User: Which surface of the target does this nanobody cover? The target is a KEOPS complex Pcc1-like subunit from a Candidatus Bathyarchaeota archaeon.

Target sequence: MSTKELRKITVEIPFKNEDTALIIYKSILPEITNKKSRRNQVKAKIKNNKIILAFYSRKTTMIRALCNSYIRWILSIVKVLEVLSQ

Starting nanobody: QVQLVESGGGLVQAGGSLRLSCAVSGRTSIIVIVGWFRQAPGKEREFVAGIDLNIGRTYVADSAKGRFTISRDNAKNSVYLQMDSLKPEDTALYYCAASPTVTSRGLPDEDDFAYWGQGTQVTVSS

Predicted complex (target, then binder):
Amino acid sequence: MSTKELRKITVEIPFKNEDTALIIYKSILPEITNKKSRRNQVKAKIKNNKIILAFYSRKTTMIRALCNSYIRWILSIVKVLEVLSQ
Amino acid sequence: QVQLVESGGGLVQAGGSLRLSCAVSGRTSIIVIVGWFRQAPGKEREFVAGIDLNIGRTYVADSAKGRFTISRDNAKNSVYLQMDSLKPEDTALYYCAASPTVTSRGLPDEDDFAYWGQGTQVTVSS
Repeated sequence: MSTKELRKITVEIPFKNEDTALIIYKSILPEITNKKSRRNQVKAKIKNNKIILAFYSRKTTMIRALCNSYIRWILSIVKVLEVLSQ
Repeated sequence: QVQLVESGGGLVQAGGSLRLSCAVSGRTSIIVIVGWFRQAPGKEREFVAGIDLNIGRTYVADSAKGRFTISRDNAKNSVYLQMDSLKPEDTALYYCAASPTVTSRGLPDEDDFAYWGQGTQVTVSS
């Protein structure tokens, strides 16, 4: 396994409260846990009302794609939660 | 938030067995992985075994493979380390630790374990 240079982007996403953050966090856990990639890594943790995502890849285009994919996915979950709370 | 309390350490002869317990309390819903680390006098702390609480995957360090088994009891919020075929070199202070971090590479780095117990001593005599 190579320790060659990995580029990293960290994104912090605030939510209105800790319960919302936890629901979103639990929703994305299985995808992160089940995905394996020799080229890319995704980390996620929850802290108070925030989810902190870290994306690692040798290529910035891959980091951008991973980040966009997760942000769009999280936004979709948020919209579902907003509809369900109506 | 999260508290970890280890128990089950003690003195045992080489070849014997011990079962360590880690009771996890507090805001346990944020925890992804629970692991055991150990530190012998004069040495750096090292990973021993861990378990992913979502999918049940276990990780065991090479020095412990075939001898140590990690398991969980979700009803009791507890994680266990069954240690068999103990050797004098297993003598160490054993820590339970918990990580709220998930990673696509499996086991988080030691720095990702945000919560630590006080440790339980395991001593293996020859």

Model: It covers a helical face, the neighbouring strand and the loop between them. The target's helical face presents Tyr25, Leu29, Ile32 and Thr33, while its strand runs from Gln41 to Ile46 and carries Lys43 and Lys45. The binder's CDR1 and CDR2 meet mainly the helical face, and CDR3 pairs with the strand. Numbering is sequential along each chain, without an antibody scheme. All structures here are modelled, and every verdict on binding is computed from them rather than measured.

User: What do the binder substitutions Arg27Ile and Ser104Leu do?

Model: Predicted binding is much weaker than for the starting design. Arg27 in CDR1 forms a salt bridge with the target's Glu18, and Ser104 in CDR3 hydrogen-bonds to the backbone of the target's Val42. Neither new side chain can form such bonds, but the variant has no reliable placement, and either change could be responsible.

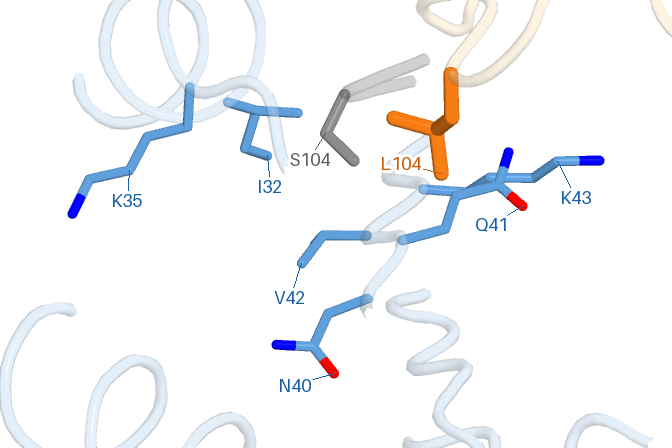
Ser104Leu, laid onto the earlier pose near the target's Gln41 and Val42, with the old side chain gray, the new one orange and target residues blue. Each close-up shows one of several predicted models, with close polar atoms joined by dashes; the discussion ignores those that don't recur across predictions.

User: What about Asn54Pro, Val102Gly and Ser104Pro?

Model: These also leave predicted binding far weaker. Asn54 in CDR2 only grazes the target, but Val102 in CDR3 nestles against the target's Leu29, Ile32, Thr33 and Ala44. Glycine removes that side chain, and proline at 104 lacks the backbone NH used in strand pairing. Both are plausible causes, though the model settles on no clear arrangement.

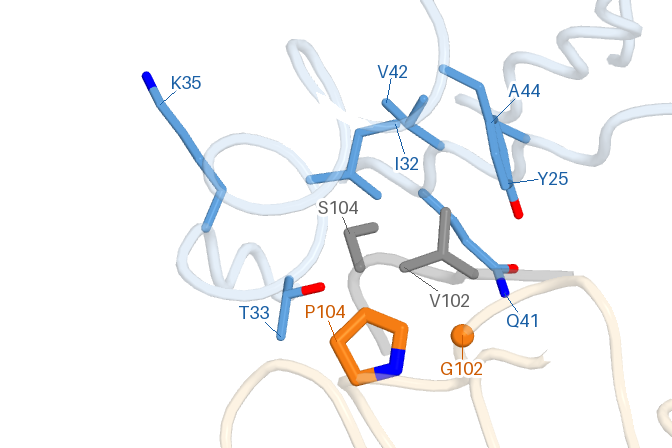
Val102Gly and Ser104Pro, laid onto the earlier pose beside the target's Ile32, Val42 and Ala44.

User: And Arg27Thr, Ile30Leu and Arg57Tyr?

Model: Predicted binding weakens sharply. Threonine cannot keep the salt bridge to the target's Glu18, and leucine reshapes the CDR1 side chain resting on the target's Ile46. Arg57 in CDR2 has no stable contact to lose. With no dependable model of this complex, the effects cannot be separated.

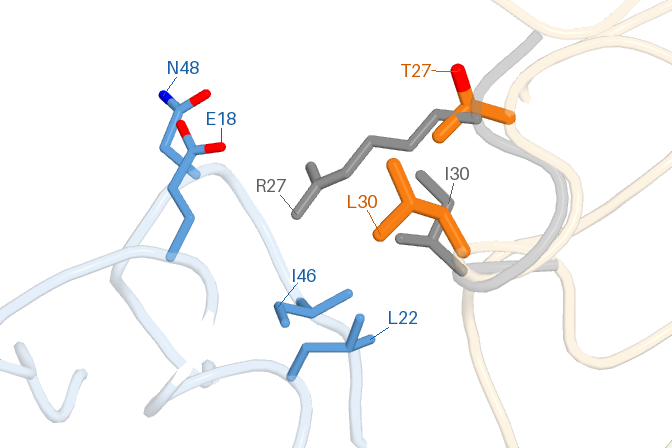
Ile30Leu and Arg27Thr with the target's Glu18, Leu22 and Ile46.

User: How does Ser29Asn fare?

Model: It gives stronger predicted binding and becomes the running best. This CDR1 position keeps its backbone hydrogen bond to the target's Lys26, and the longer asparagine also reaches the target's Leu22. That extra packing may explain the gain.

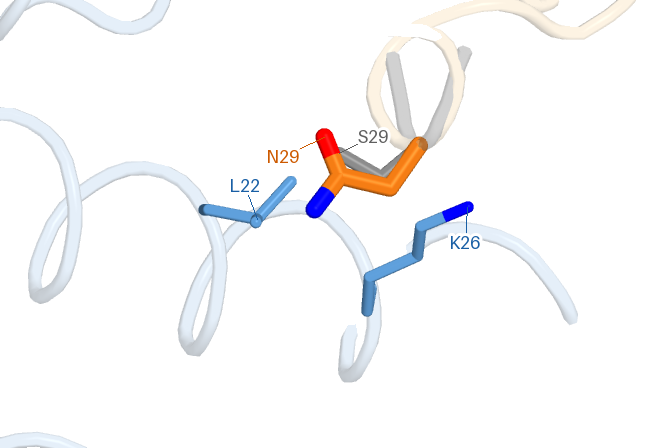
Ser29Asn beside the target's Leu22 and Lys26.

User: What does Val102Ile do to that design?

Model: Predicted binding is weaker. Isoleucine keeps the backbone pairing with the target's Ala44 and still touches Tyr25, Leu29 and Ile32, but no longer packs against Thr33 or Ala44. The binder's Val32 also loses contact with Tyr25, while its Ile30 gains a backbone hydrogen bond there. The site seems to fit valine so closely that one more carbon shifts its surroundings.

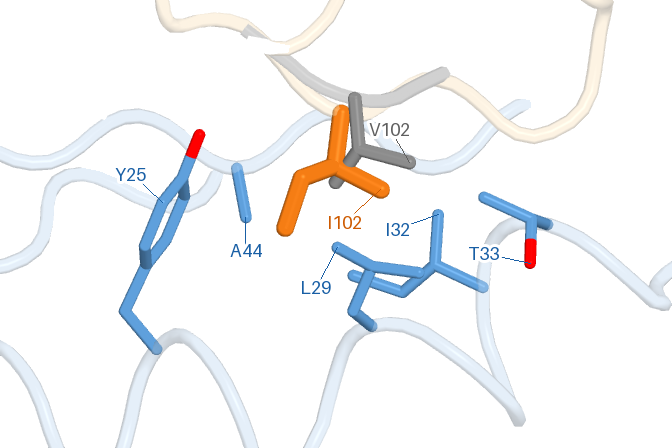
Val102Ile among the target's Tyr25, Leu29, Ile32, Thr33 and Ala44.

User: What happens with Asn29Asp, Arg57Pro and Pro100Ser?

Model: Predicted binding is essentially unchanged, so the running best stays. Asp29 contacts the target's Leu22 and Lys26 as asparagine does, and Ser100 in CDR3 preserves the backbone hydrogen bond to the target's Tyr25. Pro57 removes a positive charge near the target's Lys36. The binder's Ser104 gains packing on Ile32 while its Val102 loses Tyr25, so small effects may cancel.

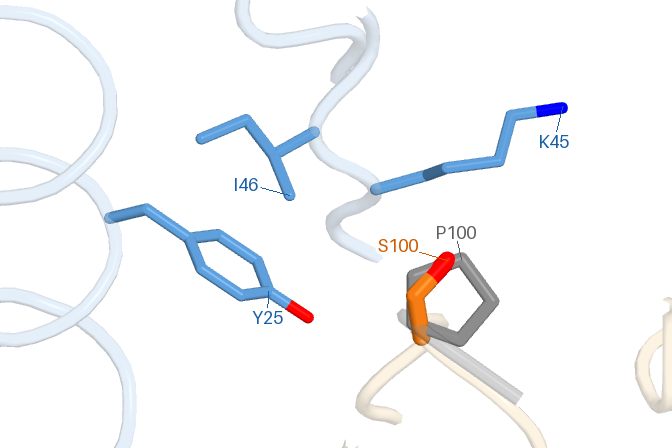
Pro100Ser near the target's Tyr25, Lys45 and Ile46.

User: And Asn54His with Thr103Asp?

Model: The pair strengthens predicted binding, and both are carried forward. His54 rests on the target's Leu29, which asparagine only brushes. Asp103 in CDR3 keeps the hydrogen bond to the target's Gln41 and adds packing against Gln41 and Lys43, where a negative charge should be welcome. The binder's Ser104 gains packing on Val42, although its Val102 loses Tyr25. Either substitution could supply the benefit.

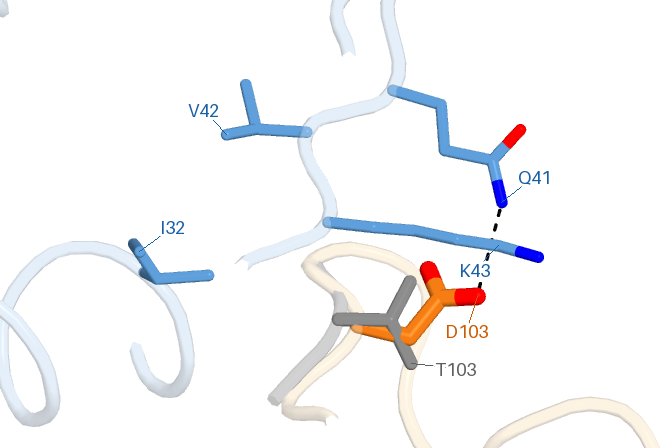
Thr103Asp beside the target's Gln41, Val42 and Lys43.

User: What is the effect of Arg105Thr?

Model: Predicted binding becomes much weaker. Both residues at this CDR3 position lie against the target's Gln41, so the contacts do not explain the drop. In the starting model arginine also hydrogen-bonds to the backbone of the target's Arg38, so its reach may matter, but that bond is not evident in the running best here.

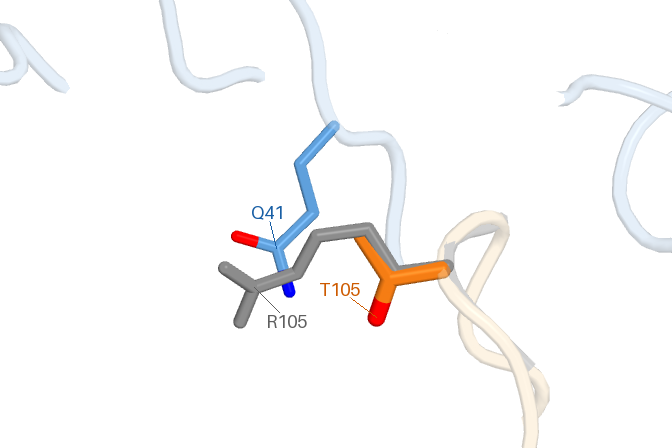
Arg105Thr next to the target's Gln41.

User: How about Arg57Ser, Pro100Lys and Asp103Leu?

Model: Together they make predicted binding far weaker. Ser57 removes the like charge near the target's Lys36, but Lys100 adds one near its lysine-bearing strand, and Leu103 cannot form a side-chain hydrogen bond to Gln41. These are only possible reasons, since the variant cannot be positioned with confidence.

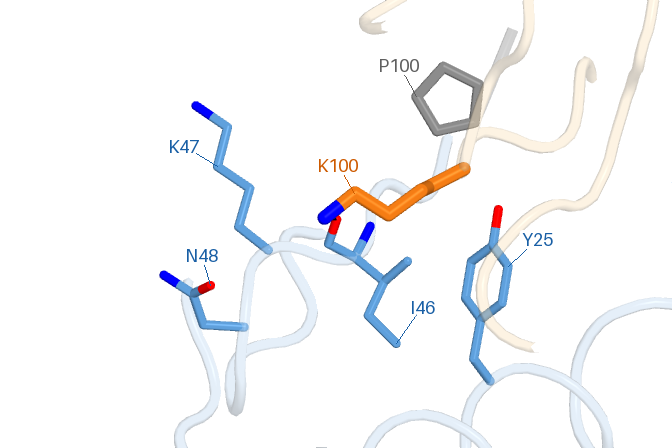
Pro100Lys with the target's Tyr25, Ile46 and Lys47.

User: What does Val32Asp change?

Model: It weakens predicted binding. Valine in CDR1 sits against the target's Tyr25 and Leu29. Aspartate still touches Tyr25 and gains a hydrogen bond to it, but loses Leu29. That bond probably cannot repay the lost packing and the cost of placing a charge on a hydrophobic patch.

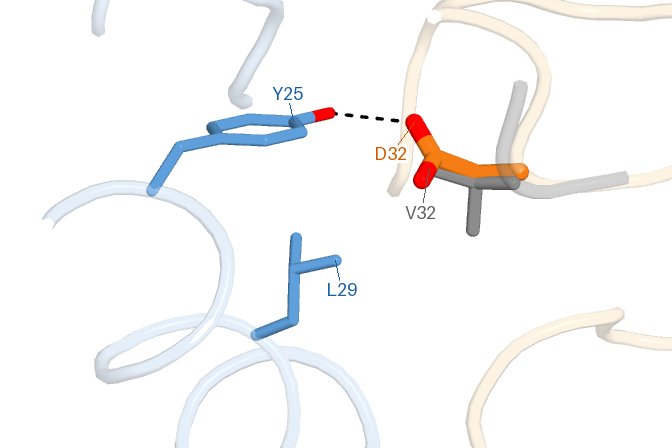
Val32Asp beside the target's Tyr25 and Leu29.

User: And Asp103Glu with Ser104Met?

Model: Much weaker predicted binding results. Glutamate keeps the charge but lengthens the side chain facing the target's Gln41 and Lys43, while methionine replaces the small hydroxyl-bearing residue against Val42. Crowding along the strand is plausible, though no trustworthy pose emerges to show it.

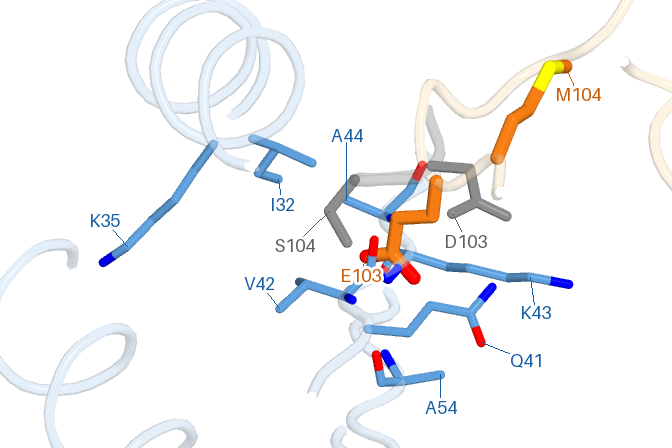
Asp103Glu and Ser104Met, laid onto the earlier pose along the target's Gln41, Val42 and Lys43.

User: What about Pro100Thr and Ser104Asp?

Model: Predicted binding comes out weaker. Thr100 retains the backbone hydrogen bond to the target's Tyr25. Asp104 keeps the bonds to Val42 and additionally touches the target's Ile32, Lys35 and Gln41. The contacts alone do not account for the decline, though partly burying a carboxylate beside Ile32 could be costly.

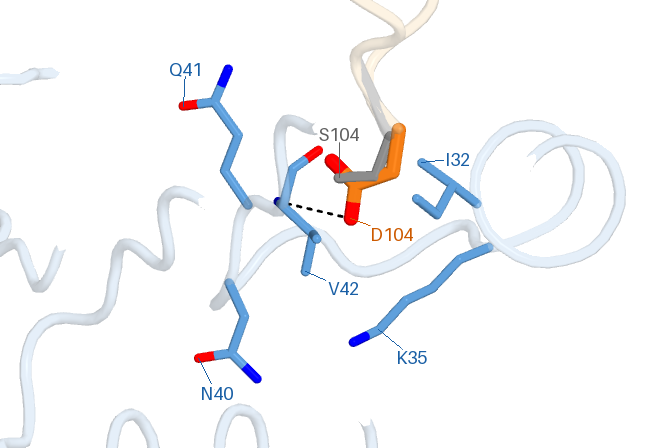
Ser104Asp among the target's Ile32, Lys35, Gln41 and Val42.

User: How do Asn29Ala, Ile33Thr and Ala114Asp fare?

Model: Predicted binding is stronger, and all three enter the running best. Ala29 gives up packing on the target's Leu22 but shows the backbone hydrogen bond to Lys26, which Asn29 lacks in the preceding best model. Position 33 in CDR1 makes no lasting contact either way. Asp114 in CDR3 forms a salt bridge with the target's Lys45 where alanine offers no steady contact, and the binder's Pro100 now also rests on that lysine. The bridge is an appealing explanation, but it is not tested alone.

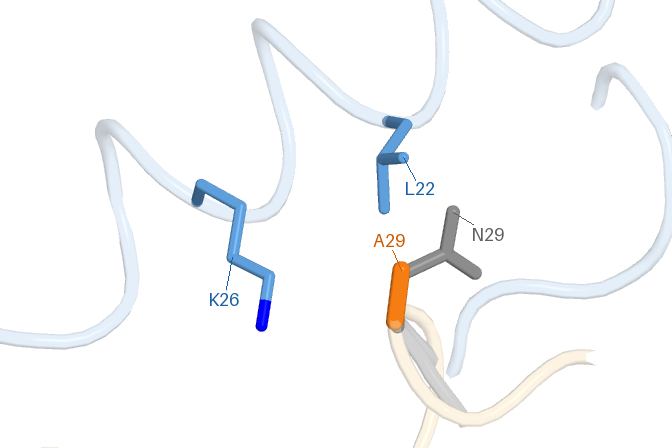
Asn29Ala beside the target's Leu22 and Lys26.

User: What do His54Ser, Pro100Phe and Asp109Ala do?

Model: They weaken predicted binding. His54, by now against the target's Thr33, gives way to a serine that hydrogen-bonds to it. Phe100 adds packing on the target's Ile46, and CDR2 gains contacts with Pro30, Thr33 and Asn34. However, Ala109 in CDR3 cannot keep the salt bridge to Lys43, and the binder's Asp114 loses its bridge to Lys45. Those losses may outweigh the additions.

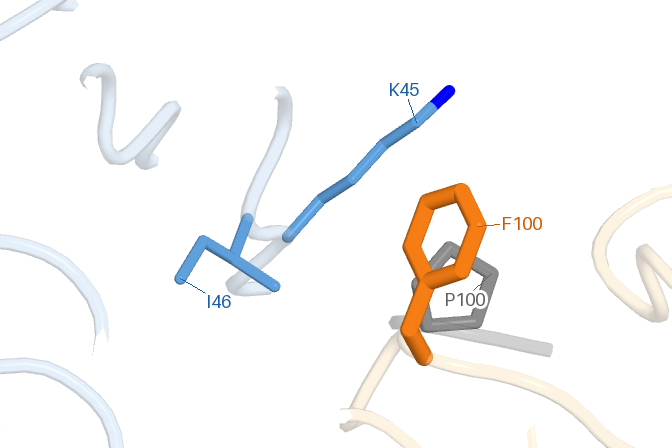
Pro100Phe next to the target's Lys45 and Ile46.

User: And Val32Met, Pro100Ile and Thr101Asp?

Model: Predicted binding is far weaker. Met32 adds the target's Lys26 to its contacts with Tyr25 and Leu29. Ile100 keeps the backbone bond to Tyr25 but loses packing on Lys45, and Asp101 in CDR3 trades contact with Lys43 for a salt bridge to Lys45. The binder's Ile30 also comes away from Ile46. Disturbed packing may be responsible, and an added salt bridge evidently guarantees nothing.

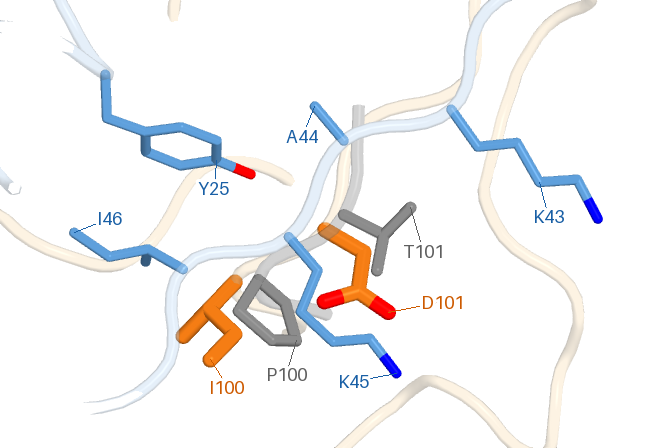
Pro100Ile and Thr101Asp near the target's Tyr25, Lys43, Lys45 and Ile46.

User: What happens with His54Tyr and Asp103Phe?

Model: The pair leaves predicted binding much weaker. Tyrosine enlarges the ring beside the target's Thr33, and phenylalanine removes the charge and hydrogen-bonding group beside Gln41 and Lys43. Bulk or lost polarity could matter, but the binder's placement is too uncertain to tell.

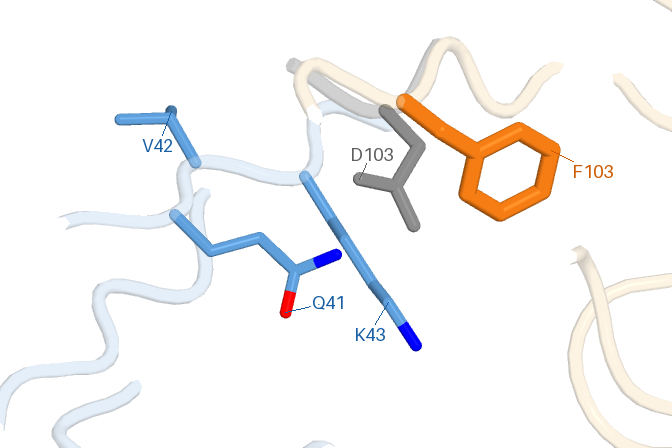
Asp103Phe beside the target's Gln41, Val42 and Lys43.

User: Which design is best overall, and what does this target want?

Model: The best carries Ser29Ala, Ile33Thr, Asn54His, Thr103Asp and Ala114Asp. Its predicted binding is much stronger than the starting design's, and its interface is modelled with confidence.

Its sequence is: QVQLVESGGGLVQAGGSLRLSCAVSGRTAIIVTVGWFRQAPGKEREFVAGIDLHIGRTYVADSAKGRFTISRDNAKNSVYLQMDSLKPEDTALYYCAASPTVDSRGLPDEDDFDYWGQGTQVTVSS

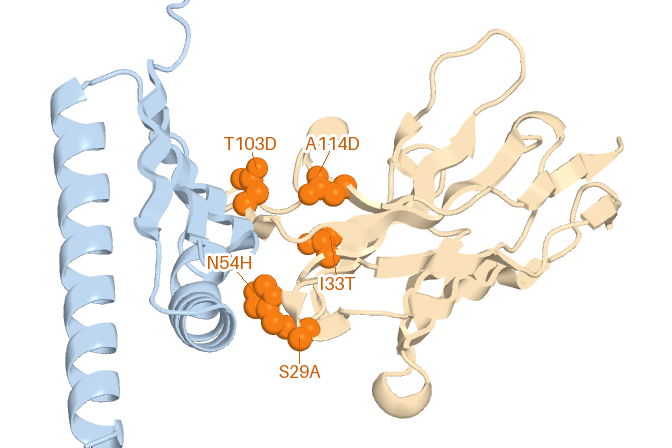
The whole final complex, with the target pale blue, the binder pale orange and side chains that differ from the start as orange spheres.

The predictions favor a CDR3 that pairs with the target's strand, using valine at binder position 102 against Leu29, Ile32 and Ala44, and a small serine at 104 against Val42. Binder Asp103, Asp109 and Asp112 flank the target's Lys43, Asp114 meets Lys45, and position 105 does better as arginine than threonine.

They also favor hydrophobic cover from the binder's Val32 on Tyr25 and Leu29, its Ile30 on Ile46, and its His54 and Ile55 on Thr33. Arg27 retains its salt bridge to the target's Glu18, although its value is never isolated. Position 29 accepts several small residues.

The clearest things to avoid are a larger residue at 102, aspartate at 32 and threonine at 105. Bulky replacements at 103 or 104 and the loss of Asp109 also accompany weaker predicted binding, but only in combination with other substitutions.